The target was elongation factor 1-beta from Methanosarcina acetivorans: MGDVAAKIKIMPESIETDLAELKEKIKAVIPAKADLHGDIVEEPIAFGLKALIVTLIVNDEEGGTEPAEEAFAKVSGVENVQVLEAYRI

The starting design was an antibody Fv: VH: QVQLVQSGAEVKKPGASVKVSCKASGYDFSIYNINWMRQAPGQGLEWMGWISPRRDKTTYADKFQGRVTFTLDTSISTAYMELSRLRSDDTAVYYCARLVLDDDPGPYWGQGTLVTVSS VL: DVVMTQSPLSLPVTLGQPASISCRSSQSVVYSGVINLLHWYLQKPGQSPQLLIYLASNRASGVPDRFSGSGSGTDFTLKISRVEAEDVGVYYCMQDVHDPLTFGQGTKLEIK

All structures and binding outcomes here were computed, not measured. Binder residues are marked HC (heavy chain) or LC (light chain), unmarked residues belong to the target, and numbering is sequential along each chain.

The Fv sat over the target's C-terminal strand and tail. LC I35 and LC L55 covered L84 to Y87, while HC L101 and LC Y54 also met Y87. LC D96 and LC D99 held R88, and HC Y32, HC N33 and HC V100 surrounded I89. LC Y31 lay against M1, V4 and A86 and hydrogen bonded to D60. Salt bridges joined HC R54 to D3 and D35, HC R55 to D3, and HC D103 to K7.

## Variant 1

HC L101I with LC L101Y: a large predicted improvement on the starting design. HC I101 rested on Y87 as the leucine had. In CDR-L3, LC Y101 packed against R88, which the leucine had only grazed. R88 gained a hydrogen bond from the LC V97 backbone and lost its salt bridge with LC D99. A broad ring may support arginine better, though neither mutation was tested alone. Both were carried forward into the parent sequence, the best design so far.

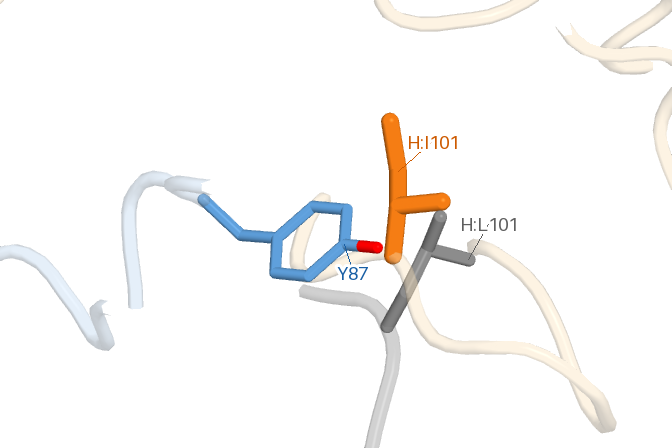
HC L101I beside Y87, with the old side chain in gray, the new one in orange and the target in blue. These views use one predicted model apiece and draw its polar contacts as dashes; the discussion ignores those that don't recur across predictions.

## Variant 2

The binder was modified through HC V100G and LC N58K, and its predicted affinity held steady. Glycine gave up packing on I89 but made a backbone-to-backbone hydrogen bond with R88. LC K58 formed a salt bridge with E85, while LC Y54 and LC L55 left Y87. Gains and losses may have cancelled.

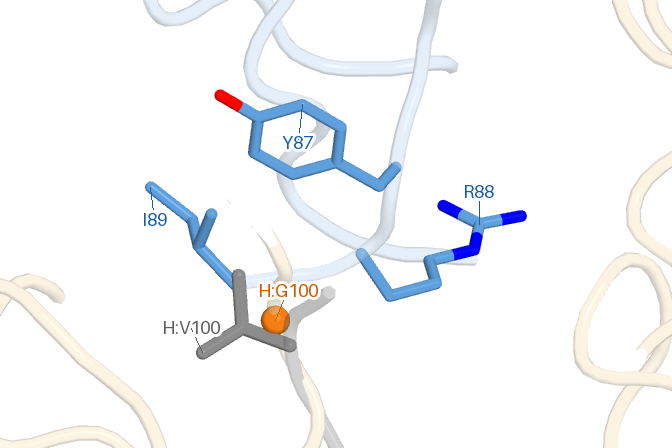
HC V100G with target Y87, R88 and I89.

## Variant 3

When HC V100G and LC L37F were introduced into the parent sequence, modelled binding was essentially unchanged. In CDR-L1, LC F37 reached V4, A86, Y87 and R88, where leucine had only brushed A86 and R88. HC G100 lost the valine's contact with I89, so packing added in one place perhaps offset packing removed in another.

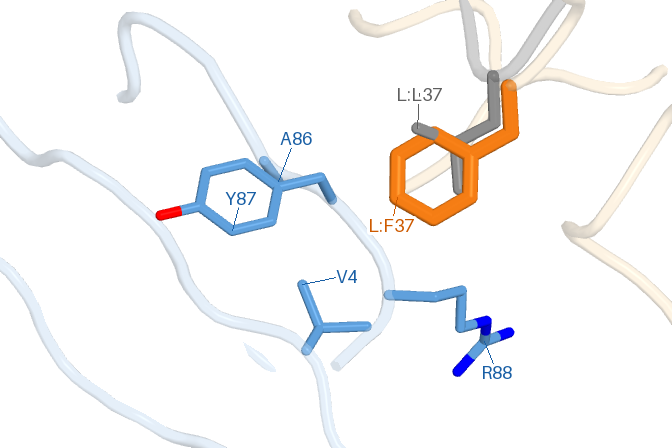
LC L37F with target V4, A86, Y87 and R88.

## Variant 4

LC Y31S with LC V97Q: a large predicted regression from the parent sequence. LC Y31 had rested on V4 and A86 and hydrogen bonded to D60, and the LC V97 backbone had bonded to R88. The variant could not be placed reliably, leaving its contacts unknown. Serine was plausibly too small to replace the ring, but the glutamine may have contributed.

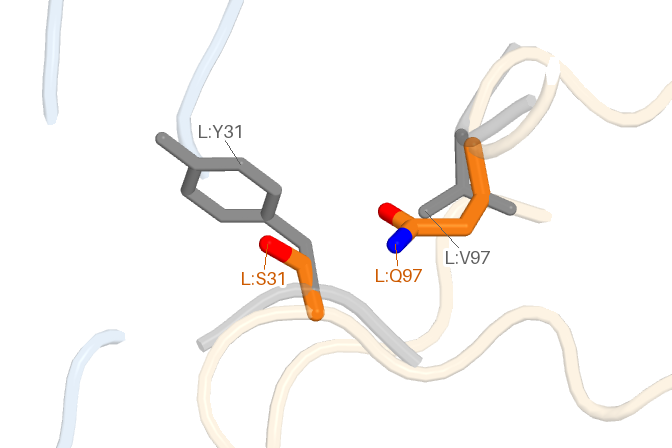
LC Y31S and LC V97Q, with the old binder laid onto the new pose and no target residue close enough to draw.

## Variant 5

The binder was altered through HC V100G and LC Y101F, and its computed affinity stayed level. Glycine again let go of I89. LC F101 kept the packing on R88, although the backbone hydrogen bond from LC V97 disappeared. This suggested that the tyrosine hydroxyl was dispensable.

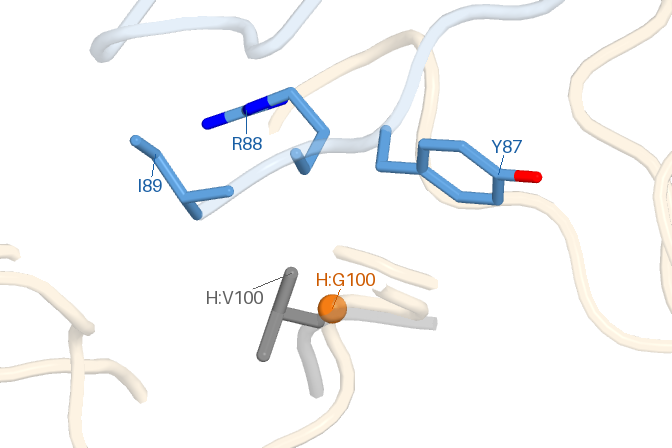
HC V100G near target Y87, R88 and I89.

## Variant 6

When LC Y31M and LC L55F were introduced, predicted binding was greatly weakened, and no dependable pose emerged. Methionine lacked the ring and hydroxyl that LC Y31 had used at V4, A86 and D60. Phenylalanine added bulk where LC L55 had fitted against E85 and Y87. Either change could have been responsible.

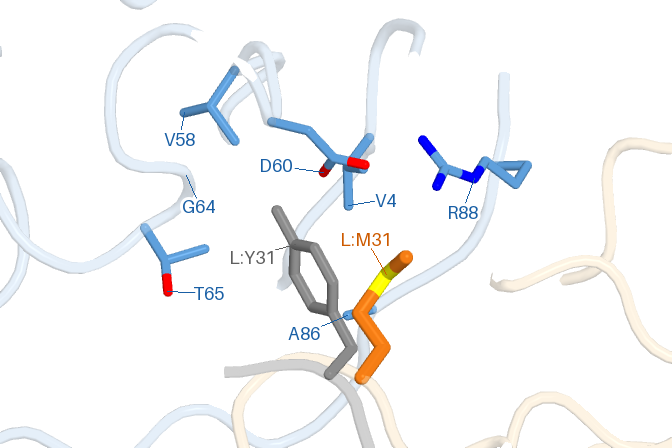
LC Y31M with target V4, V58, D60, G64, T65, A86 and R88.

## Variant 7

LC N58K alone: no appreciable predicted change from the parent sequence. The CDR-L2 asparagine had made no lasting contact, whereas lysine lay against E85 and paired with its charge. As in variant 2, LC Y54 and LC L55 came off Y87. The salt bridge may merely have repaid that loss.

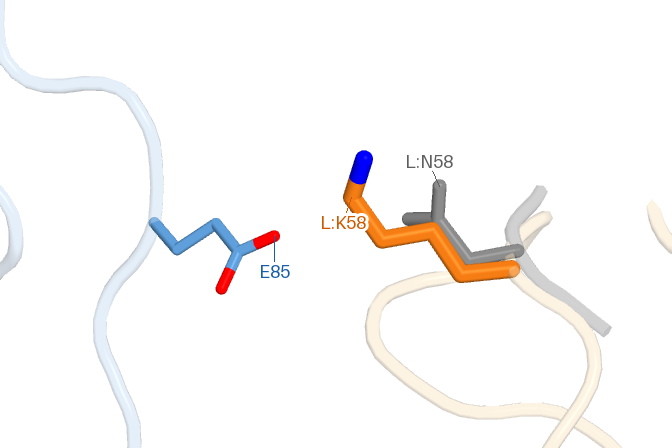
LC N58K beside target E85.

## Variant 8

The binder was modified through LC L37Q, and its predicted affinity fell sharply. Leucine had only skimmed A86 and R88, while glutamine hydrogen bonded to the A86 backbone. Elsewhere, HC R54 left I57. Burying an amide near V4 and A86 probably cost more in lost hydration than the new bond returned, consistent with the tolerance for nonpolar phenylalanine here.

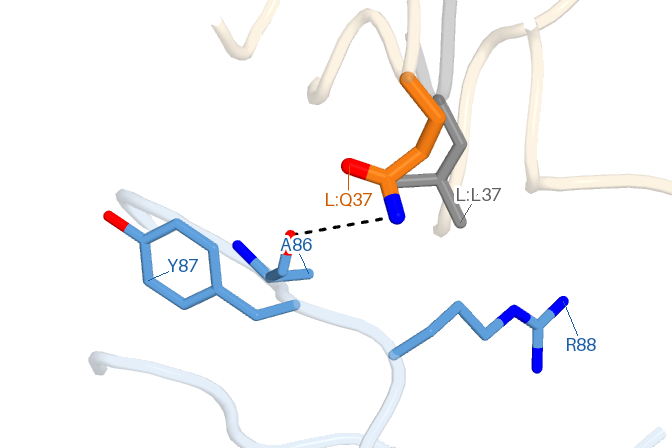
LC L37Q with target A86, Y87 and R88.

## Variant 9

When HC I101P and LC Y101H entered the parent sequence, modelled binding was weakened. Proline still lay on Y87, but histidine scarcely reached R88, and LC D96 also stopped packing there. The smaller, more polar ring may have supported R88 poorly, or proline may have constrained CDR-H3 unfavorably.

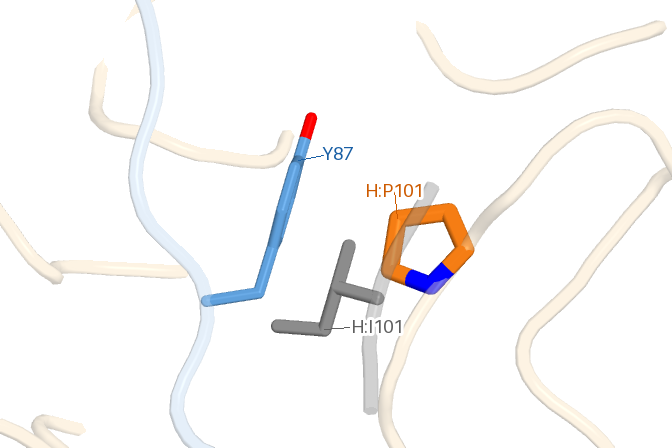
HC I101P beside target Y87.

## Variant 10

HC D56G with LC S32A: predicted binding about equal to that of the parent sequence. HC position 56 had no stable contact with either residue in place. Alanine removed the hydrogen bonds from LC S32 to T65 and E69, leaving faint contact with T65 and V83. Those bonds were perhaps worth little, or were offset by gains such as the HC D103 salt bridge to K7.

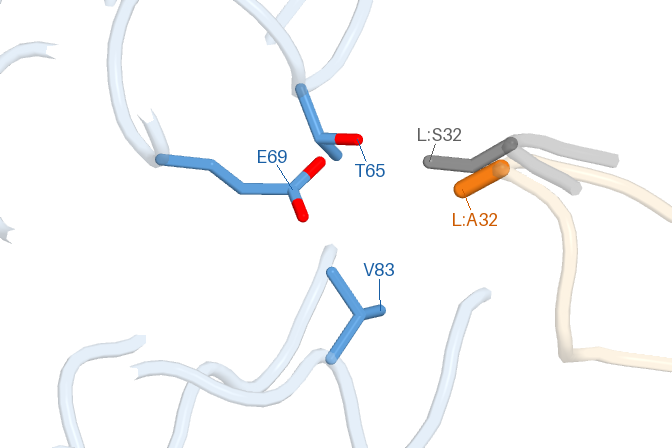
LC S32A with target T65, E69 and V83.

## Variant 11

The binder was changed through HC S52N and HC G106T, and its computed affinity dropped steeply. Neither original residue had steadily engaged the target. HC N52 now hydrogen bonded to D3, while HC T106 stayed out of contact. However, HC R54 lost its D35 salt bridge and I57 packing, and HC V100 left I89. Although HC R55 picked up D35, the larger side chains may have disturbed the heavy-chain loops.

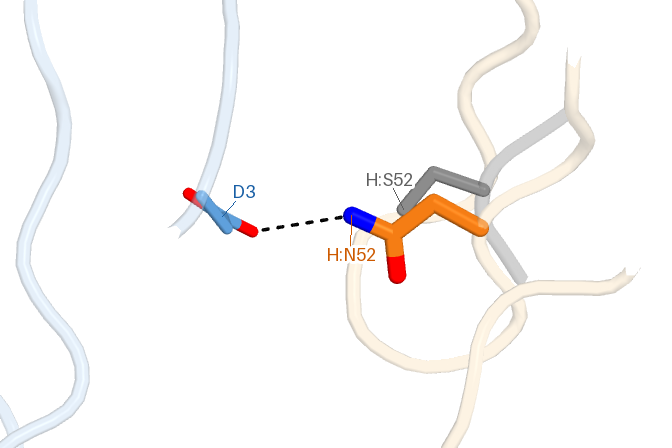
HC S52N beside target D3.

## Variant 12

When LC Y101F was introduced alone, predicted binding remained much the same. Phenylalanine lay along R88 as tyrosine had. The LC V97 backbone bond to R88 was among the losses, while salt bridges appeared from HC R55 to E62 and HC D102 to K7. As in variant 5, the ring seemed sufficient.

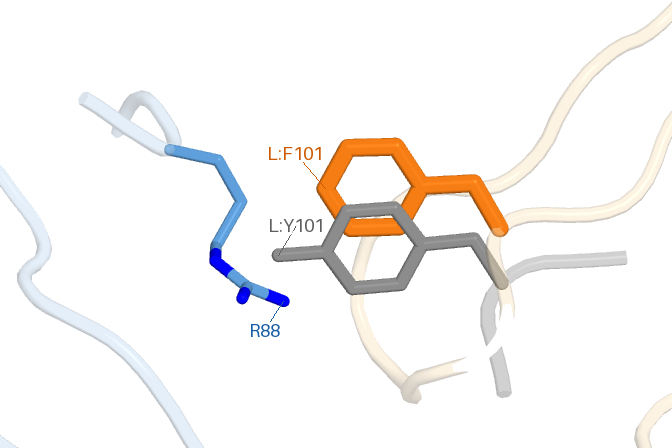
LC Y101F beside target R88.

## Variant 13

LC V34Y with LC V97D: a predicted regression from the parent sequence. LC Y34 turned a marginal contact with V83 into packing and a hydrogen bond to its backbone. LC D97 retained the backbone bond to R88 and added a salt bridge. These local gains did not explain the result. The cost may have lain elsewhere, as LC Y54 and LC L55 left Y87 and HC N33 lost a hydrogen bond to I89.

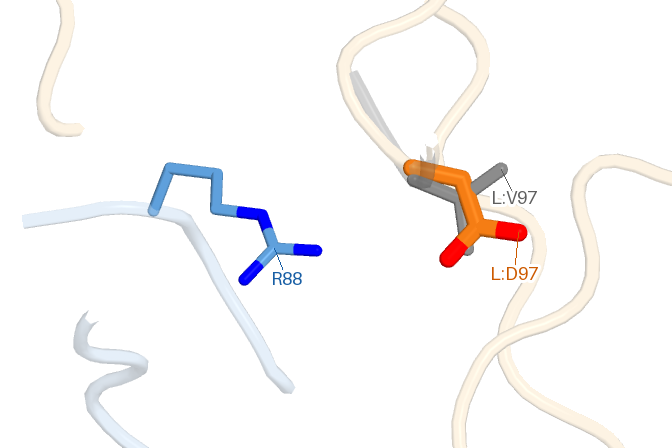
LC V97D beside target R88.

## Variant 14

The binder was modified through HC V100D and LC Y31T, and its expected affinity fell far below that of the parent sequence. The pose was too uncertain to read. Aspartate put a charge where valine had met hydrophobic I89, and threonine removed the ring from V4 and A86. The resemblance to variants 4 and 6 pointed to the loss of LC Y31 without isolating it.

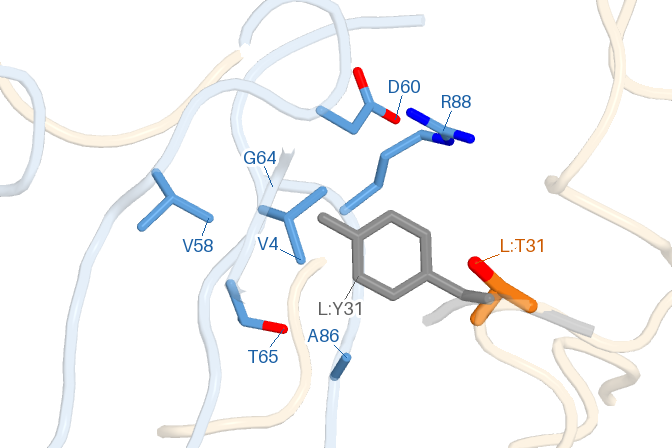
LC Y31T with target V4, V58, D60, G64, T65, A86 and R88.

## Variant 15

When LC L37F and LC H98Q were introduced, predicted binding improved slightly. Phenylalanine again replaced glancing contacts with packing across V4, A86, Y87 and R88. LC Q98 just brushed R88, where histidine had made no regular contact. The ring offered the likelier explanation, but its share was not separated from the glutamine's. Both mutations joined the parent sequence.

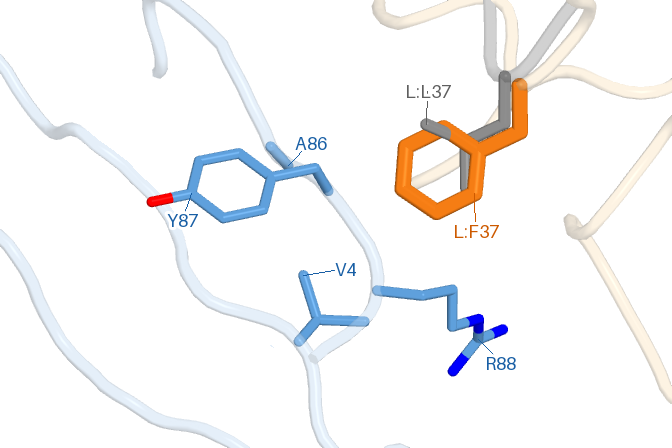
LC L37F among target V4, A86, Y87 and R88.

## Variant 16

HC V100Y: a predicted improvement on the updated parent sequence. The CDR-H3 tyrosine kept the valine's contacts with Y87 and I89 and extended to A5. LC Y54 and LC L55 settled onto Y87 as LC F37 withdrew from it. The larger side chain apparently filled space between the target's first and last strands. This mutation was carried forward.

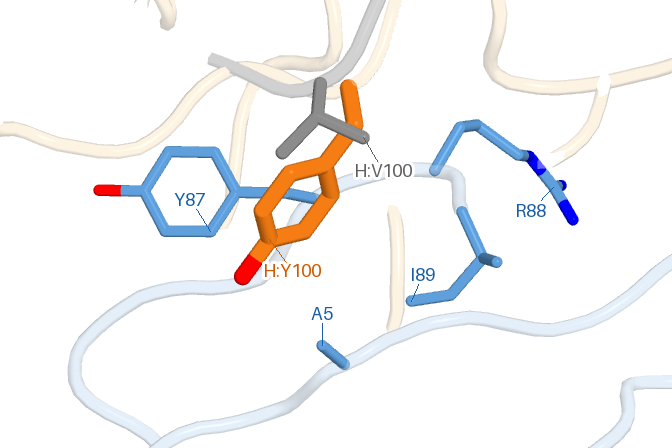
HC V100Y with target A5, Y87, R88 and I89.

## Variant 17

The binder was altered through HC I101Y and LC Y31W, and its predicted affinity probably fell. HC Y101 stayed on Y87. LC W31 kept V4 and A86, added V58, D60 and T65, and hydrogen bonded to D60. Yet LC S32 lost its bond to T65, and LC Y101 came away from R88. The extra bulk may have displaced these neighbors, and the parent sequence was retained.

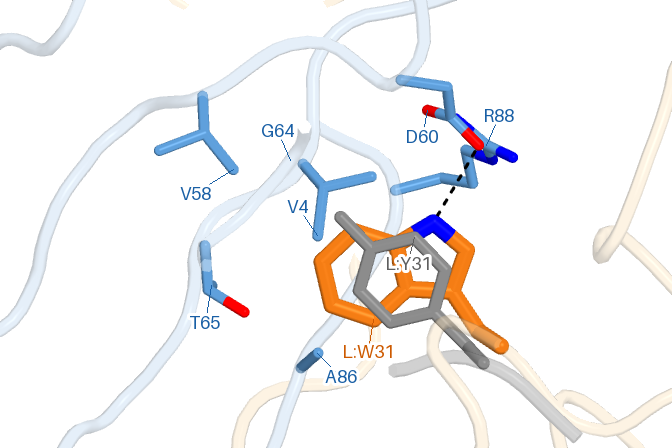
LC Y31W with target V4, V58, D60, G64, T65, A86 and R88.

## Final design

The best design overall was variant 16: VH: QVQLVQSGAEVKKPGASVKVSCKASGYDFSIYNINWMRQAPGQGLEWMGWISPRRDKTTYADKFQGRVTFTLDTSISTAYMELSRLRSDDTAVYYCARLYIDDDPGPYWGQGTLVTVSS VL: DVVMTQSPLSLPVTLGQPASISCRSSQSVVYSGVINFLHWYLQKPGQSPQLLIYLASNRASGVPDRFSGSGSGTDFTLKISRVEAEDVGVYYCMQDVQDPYTFGQGTKLEIK

It carried HC V100Y, HC L101I, LC L37F, LC H98Q and LC L101Y. It was predicted to bind far better than the start, and its interface was modelled with confidence.

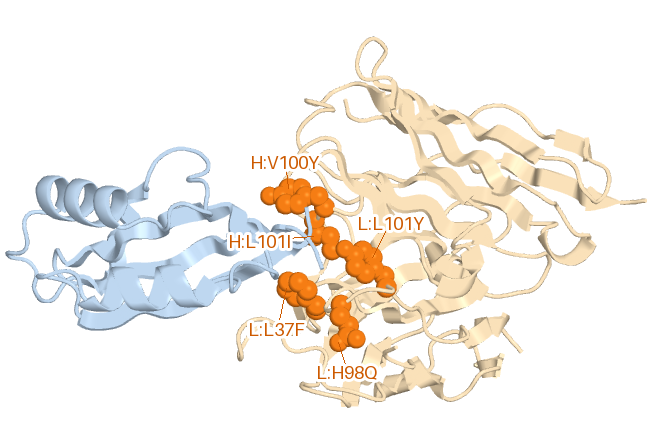
The whole final complex, with the target in pale blue, the binder in pale orange and side chains that differ from the start as orange spheres.

## What the target wanted

The predictions favored aromatic and nonpolar packing over A86 to I89 and neighboring V4 and A5. The clearest single gain was tyrosine at HC 100, spanning A5, Y87 and I89. The preferred arrangement also had tyrosine or phenylalanine at LC 101 against R88, isoleucine at HC 101 on Y87, and a hydrophobic residue at LC 37, with phenylalanine perhaps slightly ahead. LC 31 was best left as tyrosine on V4 and A86, although every replacement came with a second mutation. Around this core, the best design kept LC Y54 and LC L55 on Y87, HC Y32 and HC N33 on I89, and basic HC R54 and HC R55 at the acidic patch of D3 and D35.

The predictions argued against glutamine at LC 37 and against variants lacking a ring at LC 31. Aspartate at HC 100, proline at HC 101, histidine at LC 101 and enlargement of HC 52 and HC 106 were also suspect, on the evidence of paired mutations only. New hydrogen bonds and salt bridges did not reliably raise predicted affinity, particularly when existing packing was lost alongside them.